Minibinder variants against a Lamprocystis cold-shock protein

The target is a cold-shock protein from Lamprocystis.

Target sequence: MLTGTVKIWNADRGVGFIARDDGGHDVSVRFNALMTNGFKALTTGQRVRFLVERGERCPRADRVEPLM

Starting binder sequence: SKELLEGIKYWEKIFKKVAGKSPEEIVEILKENLPEARDNLYEIYLGVSEKDKETVVNELILLDAVFNGDLTPDEFANIEKILGRFVKFALRQQ

Structure prediction before any mutation:
Amino acid sequence: MLTGTVKIWNADRGVGFIARDDGGHDVSVRFNALMTNGFKALTTGQRVRFLVERGERCPRADRVEPLM
Amino acid sequence: SKELLEGIKYWEKIFKKVAGKSPEEIVEILKENLPEARDNLYEIYLGVSEKDKETVVNELILLDAVFNGDLTPDEFANIEKILGRFVKFALRQQ
Repeated sequence: MLTGTVKIWNADRGVGFIARDDGGHDVSVRFNALMTNGFKALTTGQRVRFLVERGERCPRADRVEPLM
Repeated sequence: SKELLEGIKYWEKIFKKVAGKSPEEIVEILKENLPEARDNLYEIYLGVSEKDKETVVNELILLDAVFNGDLTPDEFANIEKILGRFVKFALRQQ
């Protein structure tokens, strides 16, 4: 799993980005109320552990967990 | 960057397709282009300064609301204006 810091978190819509510790491009994290409930509690500056979902040009974080 | 400029050109093209259309037509055009529209917003996100990234995130949120049927009545009624403001912002990033 990768580690990083949540940035630009919109709590009302459950959308933001994660700055990766490994220096890779920021990845989106999307947790709107219709799709994912657990990640609405993230905050800007929160440390997280995550996977990057392979796919299209816009990479998405998966299995996002707080690091405490 | 080259990717930022391509993203901006893409969104300028989207706005040309939606300009003057009804909200219903605009929503359909956006849905037809949604994976590509989102990918090009991500390129713009990567290319703008940190202070401007939130503006791009707000546009990503609007696209998600279009796809999910979650536009507020105000967003729906004003969708052309909202898109036009974003394209103006994007053109200033060149």

All structures and effects described here come from computation, and none was measured experimentally.

1. The first design changes binder tyrosine 42 to histidine in helix 2. The tyrosine lies against target Phe17, Arg57, Cys58 and Pro59 and hydrogen-bonds to the Asp26 backbone. Predicted affinity falls, so the starting sequence remains the working design. His42 keeps the hydrogen bond but loses Arg57 and Pro59, suggesting that the smaller ring covers this patch less well.

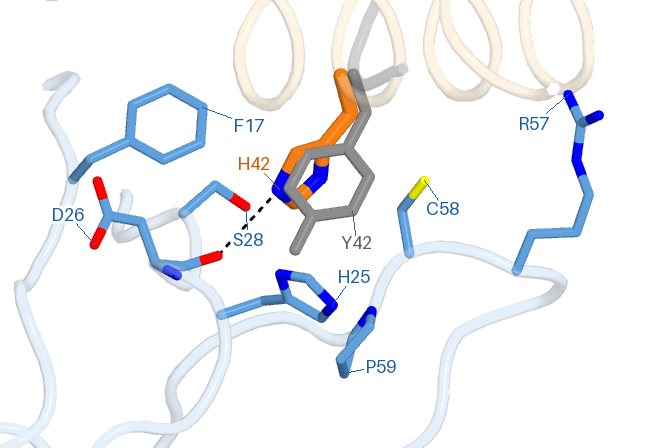
Tyrosine 42 to histidine, with the old side chain gray, the new one orange, and target residues, including Phe17, Asp26 and Pro59, blue. These views use one predicted model apiece and draw its polar contacts as dashes; the text goes by what most predictions agree on, which may be fewer bonds.

2. In a binder loop, the substitution is aspartate 70 to tryptophan. The aspartate only grazes target Arg13. Predicted affinity is about the same, and the change is not kept. Trp70 also just brushes Arg13, so its large ring apparently adds little useful contact.

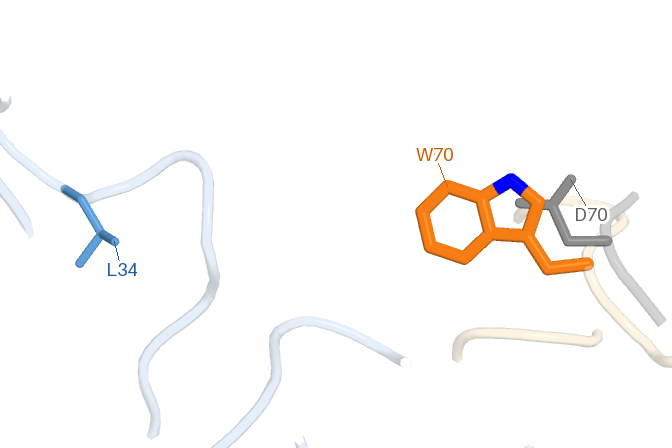
Aspartate 70 to tryptophan, shown with target Leu34.

3. This design changes leucine 46 to tyrosine in binder helix 2, where the leucine rests on target His25. It is expected to be a weaker binder. Tyr46 keeps His25 and hydrogen-bonds to the target Asp26 backbone, while binder Tyr42 loses its own bond there and its contacts with target Arg57 and Pro59. The tyrosines may compete for one site, and a new backbone hydrogen bond between binder Asp70 and target Arg13 does not appear to compensate.

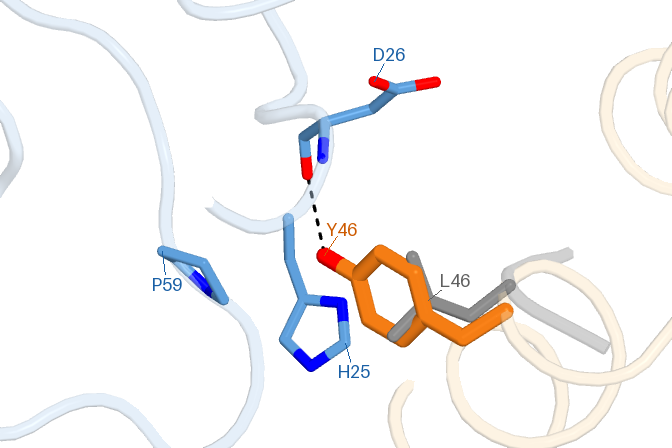
Leucine 46 to tyrosine, beside target His25, Asp26 and Pro59.

4. Binder helix 3 takes two substitutions, valine 57 to tyrosine and aspartate 64 to glutamate. The valine contacts target Ile8 and Phe17, and the aspartate forms a salt bridge with target Arg30. Predicted affinity falls sharply. Tyr57 adds target Gly16 and a hydrogen bond to the Val15 backbone, and Glu64 retains the bridge, but binder Tyr45 and Lys53 leave Ile8. The larger side chains may unsettle nearby packing, though their effects cannot be separated.

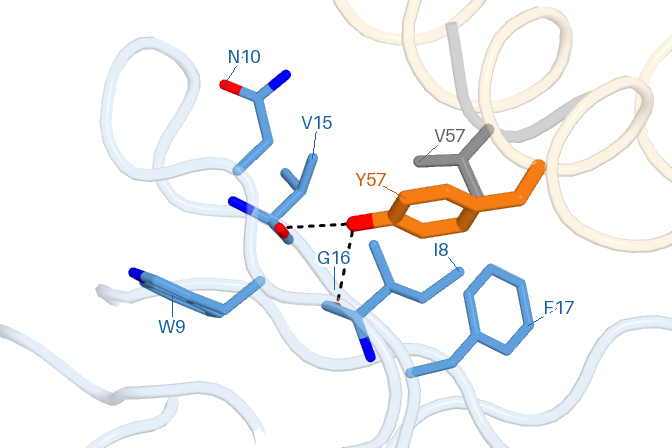
Valine 57 to tyrosine, among target residues including Ile8, Val15, Gly16 and Phe17.

5. The substitution is alanine 65 to tryptophan, at a binder helix 3 position that scarcely reaches target Arg13. It is predicted to be damaging. Trp65 lies against Arg13, ordinarily a reasonable pairing, while binder Glu54 loses target Ile8. That loss carries no clear cost in design 2, so the contacts leave this result unexplained.

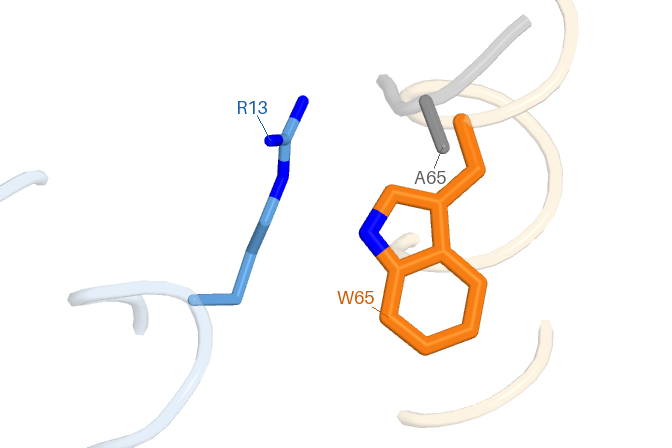
Alanine 65 to tryptophan, next to target Arg13.

6. This design changes aspartate 39 to arginine in binder helix 2. The aspartate touches target Arg57 and sits near the negative charge of target Glu56. Predicted affinity rises, and this becomes the working design. Arg39 still touches Arg57, now a like charge, while binder Tyr42 loses Arg57 and binder Tyr45 and Lys53 loosen from target Ile8. Relief of the repulsion with Glu56 may outweigh these costs.

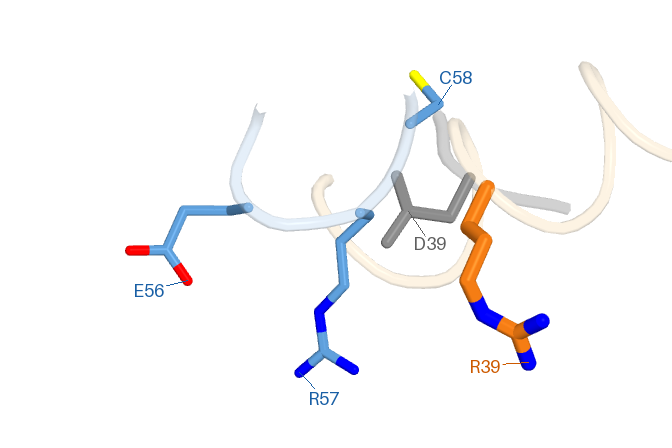
Aspartate 39 to arginine, with target Glu56, Arg57 and Cys58.

7. In binder helix 3, the substitution is lysine 53 to asparagine. In the working design the lysine only skims target Lys7, Ile8 and Asp26. The variant is expected to be a much weaker binder. It cannot be placed reliably on the target, and the lysine's light contacts do not explain so large an effect.

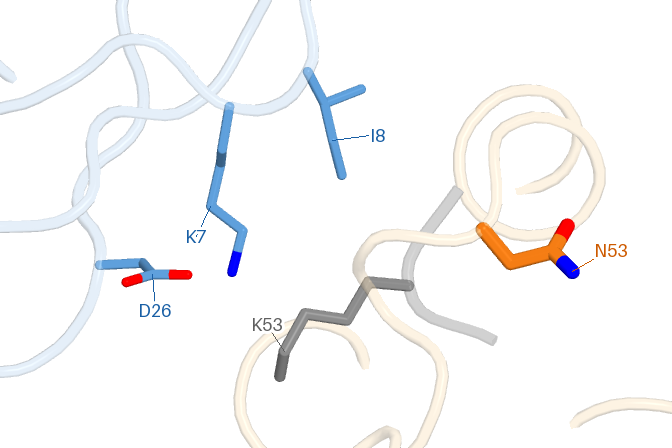
Lysine 53 to asparagine, overlaid on the earlier design's pose with target Lys7, Ile8 and Asp26.

8. This design changes phenylalanine 67 to glutamate, at a binder helix 3 position with no consistent target contact. The substitution is predicted to be advantageous and joins Arg39 in the working design. Glu67 makes no lasting contact either, but binder Glu36 gains a salt bridge with target Arg57. The benefit is probably indirect, perhaps through a more negative binder surface facing an arginine-rich site.

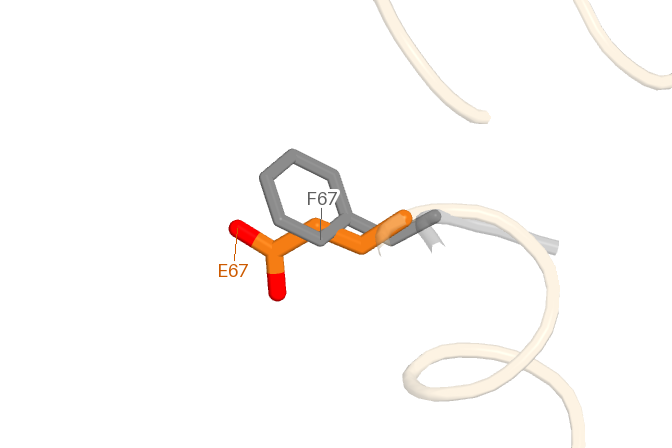
Phenylalanine 67 to glutamate, with no target residue near enough to be drawn.

9. Asparagine 58 to threonine is paired with aspartate 64 to glutamate in binder helix 3. The asparagine brushes target Asn10, and the aspartate bridges to target Arg30. Predicted affinity falls steeply. Thr58 has no persistent contact, while Glu64 presses against Arg30 and keeps the bridge. Since design 4 shares Glu64, its extra length is a suspect, but it is never tested alone.

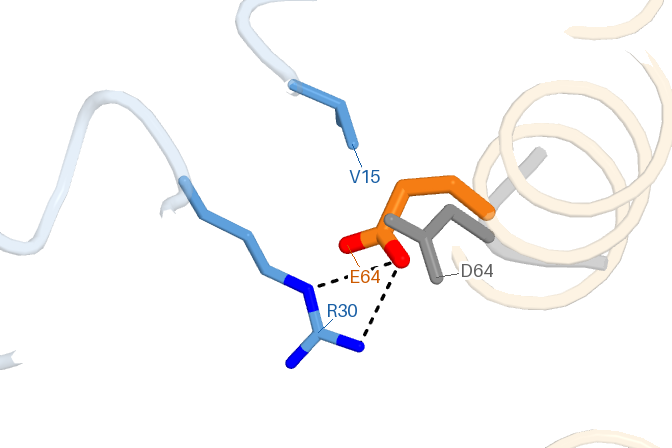
Aspartate 64 to glutamate, beside target Val15 and Arg30.

10. The substitution is glutamate 54 to threonine in binder helix 3, where the glutamate leans on target Ile8. It is predicted to be tolerated, with no clear gain, and is not carried forward. Thr54 hardly reaches Ile8, which suggests that this contact contributes little.

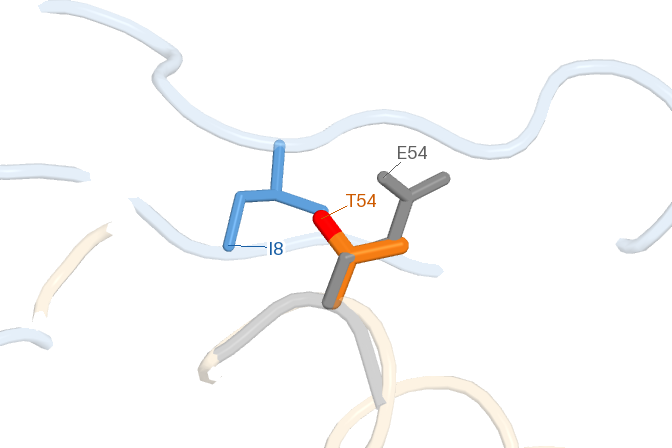
Glutamate 54 to threonine, shown with target Ile8.

11. This design combines lysine 53 to arginine with valine 57 to tryptophan in binder helix 3. Both original residues touch target Ile8 in the working design, and the valine also meets target Phe17. The pair is predicted to be severely damaging. No reliable bound arrangement emerges. Crowding at position 57 would fit design 4 too, but Arg53 could also be responsible.

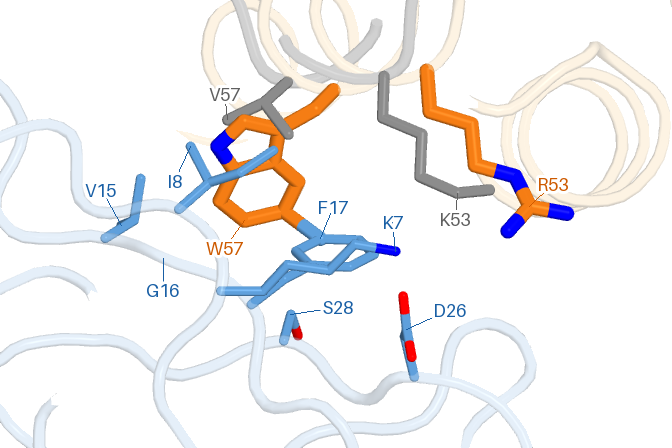
Lysine 53 to arginine and valine 57 to tryptophan, with target residues including Lys7, Ile8 and Phe17.

12. Binder leucine 46 to threonine accompanies lysine 53 to aspartate. The leucine contacts target His25, and the lysine target Ile8. The design is expected to be a far weaker binder. Both contacts survive, and Asp53 gains a salt bridge with target Lys7, but it also approaches target Asp26, while binder Glu36 loses its bridge to target Arg57. Charge repulsion, the lost bridge or the smaller Thr46 could each contribute.

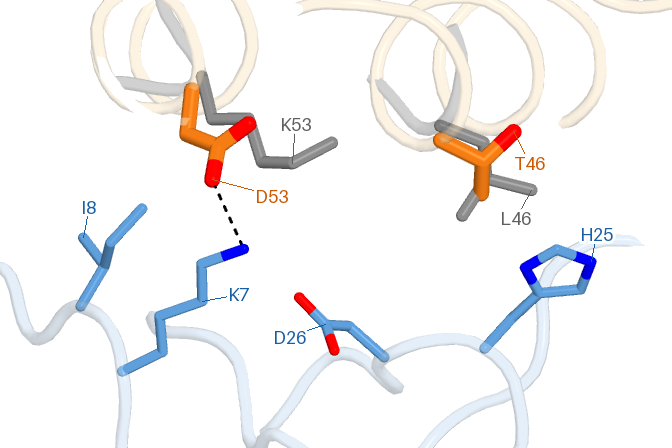
Leucine 46 to threonine and lysine 53 to aspartate, with target Lys7, Ile8, His25 and Asp26.

13. The binder substitution is glutamate 54 to methionine, replacing a side chain that rests on target Ile8. Predicted affinity falls. Met54 touches the same residue, so the contacts offer no explanation, and a greasier partner for Ile8 brings no predicted benefit here.

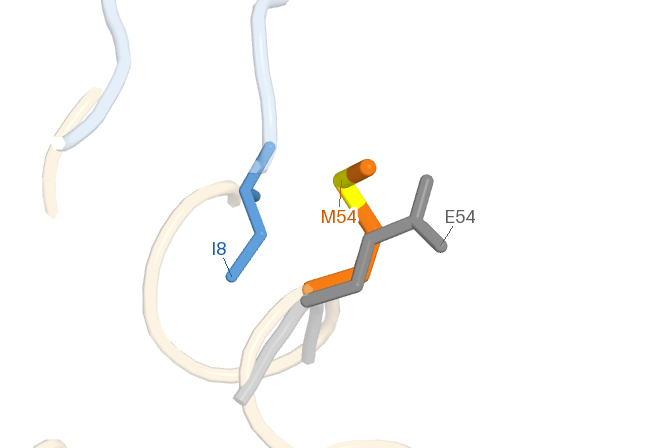
Glutamate 54 to methionine, next to target Ile8.

14. This design changes binder arginine 39 to lysine and aspartate 70 to threonine. The arginine lies against target Arg57, and the aspartate grazes target Arg13. It is expected to be a stronger binder and becomes the working design, retaining Glu67. Lys39 still meets Arg57 despite their like charges, and Thr70 stays at the fringe of Arg13. These contacts do not explain the gain, and neither substitution can be credited alone.

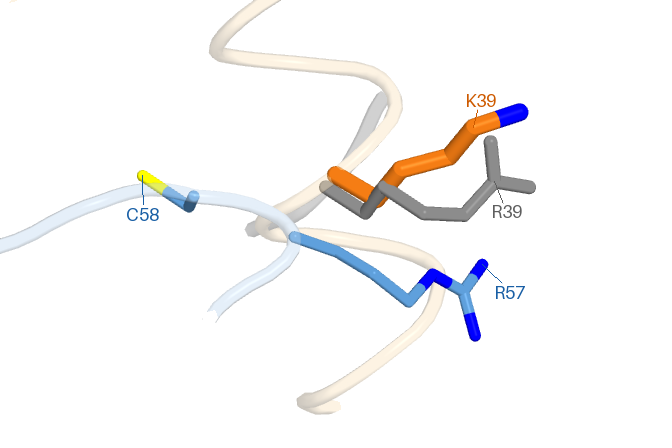
Arginine 39 to lysine, beside target Arg57 and Cys58.

15. In binder helix 3, the substitution is alanine 65 to isoleucine. The alanine has only marginal contact with target Arg13. Predicted affinity falls by a wide margin. Ile65 makes fuller contact with Arg13, as tryptophan does in design 5. Both results suggest that this position needs to stay small, perhaps to leave room for the target loop.

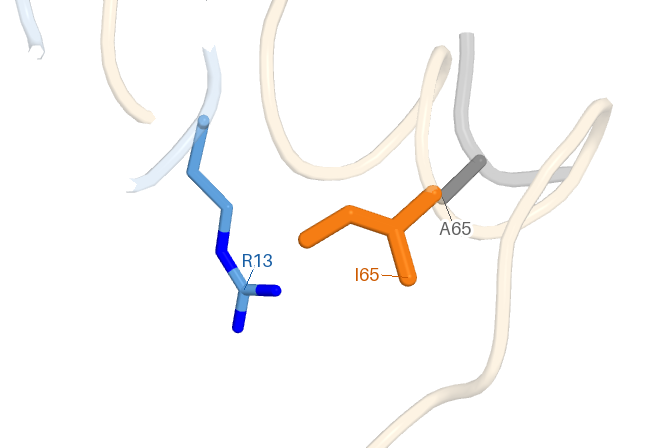
Alanine 65 to isoleucine, shown with target Arg13.

16. Binder helix 2 takes lysine 39 to phenylalanine and tyrosine 42 to tryptophan. The lysine touches target Arg57, while the tyrosine covers target Phe17, Cys58 and Pro59 and bonds to the Asp26 backbone. The combination is predicted to be highly damaging. The packing contacts persist and Trp42 adds target His25, but the hydrogen bond disappears. That loss may matter, as may the extra bulk or the removal of charge at position 39.

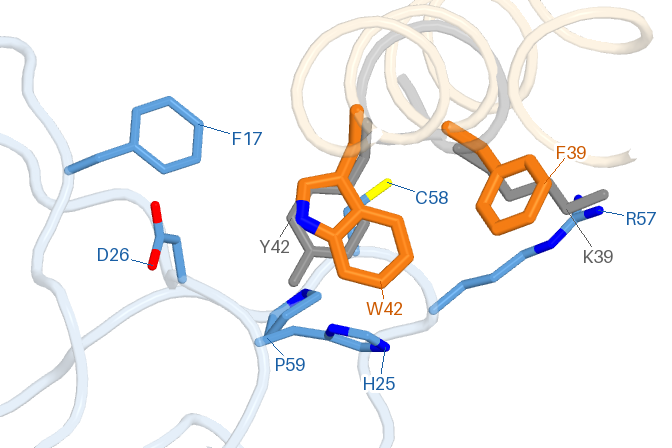
Lysine 39 to phenylalanine and tyrosine 42 to tryptophan, with target residues including Phe17, His25, Asp26 and Arg57.

17. This design pairs binder leucine 46 to asparagine with glutamate 50 to tyrosine. The leucine sits on target His25, and the glutamate, in helix 3, forms a salt bridge with target Lys7. Predicted affinity falls greatly. The modelled complex is too uncertain to assign new contacts. Tyrosine cannot form that bridge and asparagine offers less nonpolar surface, so either change could be at fault.

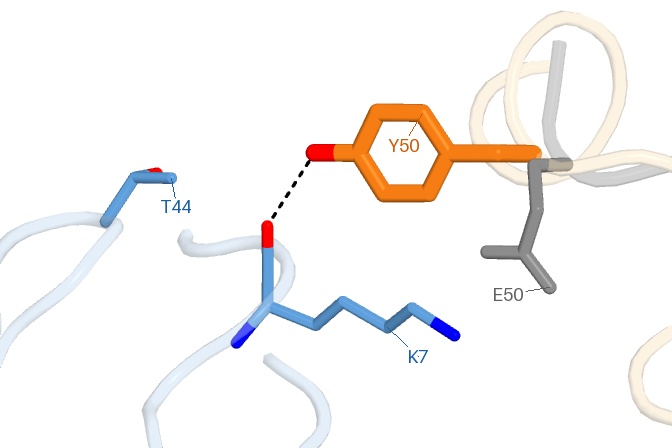
Glutamate 50 to tyrosine, with target Lys7 and Thr44.

18. The substitution is tyrosine 45 to alanine in binder helix 2. The tyrosine spans target Ile8, Phe17 and Asp26 and hydrogen-bonds to Asp26. This design is expected to be a much weaker binder, and its position on the target is unresolved. Alanine lacks both the ring and the hydroxyl, so it probably removes a central anchor.

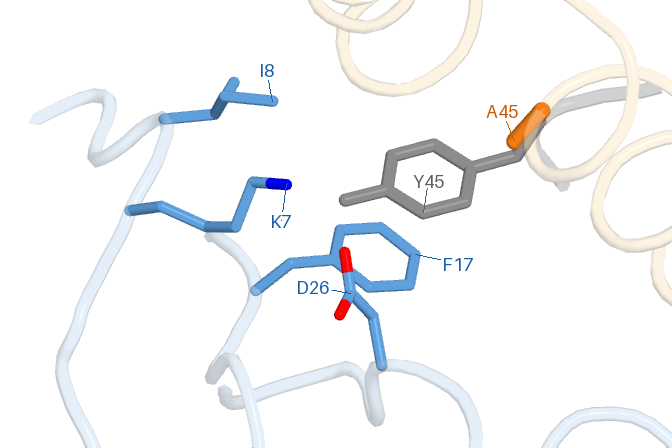
Tyrosine 45 to alanine, overlaid on the earlier design's pose with target Lys7, Ile8, Phe17 and Asp26.

19. This design changes leucine 60 to alanine in binder helix 3, where the leucine meets Phe17 on a target strand. The substitution is predicted to be very damaging. Ala60 makes no consistent target contact, most likely because a methyl group is too short to cover the aromatic ring.

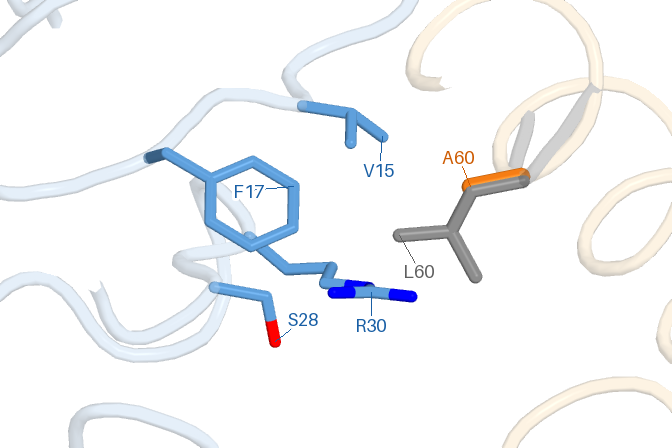
Leucine 60 to alanine, with target Val15, Phe17, Ser28 and Arg30.

The best of the series is design 14, which is expected to be a far stronger binder than the start. Its net substitutions are aspartate 39 to lysine, phenylalanine 67 to glutamate and aspartate 70 to threonine.

Final binder sequence: SKELLEGIKYWEKIFKKVAGKSPEEIVEILKENLPEARKNLYEIYLGVSEKDKETVVNELILLDAVENGTLTPDEFANIEKILGRFVKFALRQQ

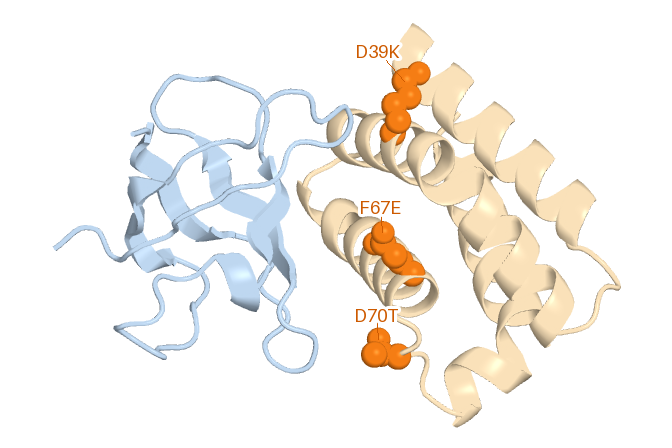
The whole final complex, with the target pale blue, the binder pale orange and the side chains that differ from the start as orange spheres.

The predictions favor a binder that covers target Ile8 and Phe17 with closely fitted aromatic and aliphatic side chains. Single substitutions support binder Tyr42 and Tyr45, which also hydrogen-bond to target Asp26, along with Leu60, Leu46 against target His25, and the long side chain of Lys53. A compact Val57 also appears preferable, though the evidence comes only from paired changes. Around this core, the confidently modelled final interface has binder Glu36, Glu50, Asp64 and Glu75 bridging to target Arg57, Lys7, Arg30 and Arg13, respectively. Binder Ile61, never varied, covers target Asn10, Arg13 and Val15.

The predictions also favor a long basic side chain over aspartate at binder position 39, and glutamate over phenylalanine at 67. Position 70 appears permissive, while 54 accepts threonine but not methionine. They argue against enlarging Ala65, trimming Tyr45 or Leu60, and adding rings that gain contacts at the expense of their neighbors.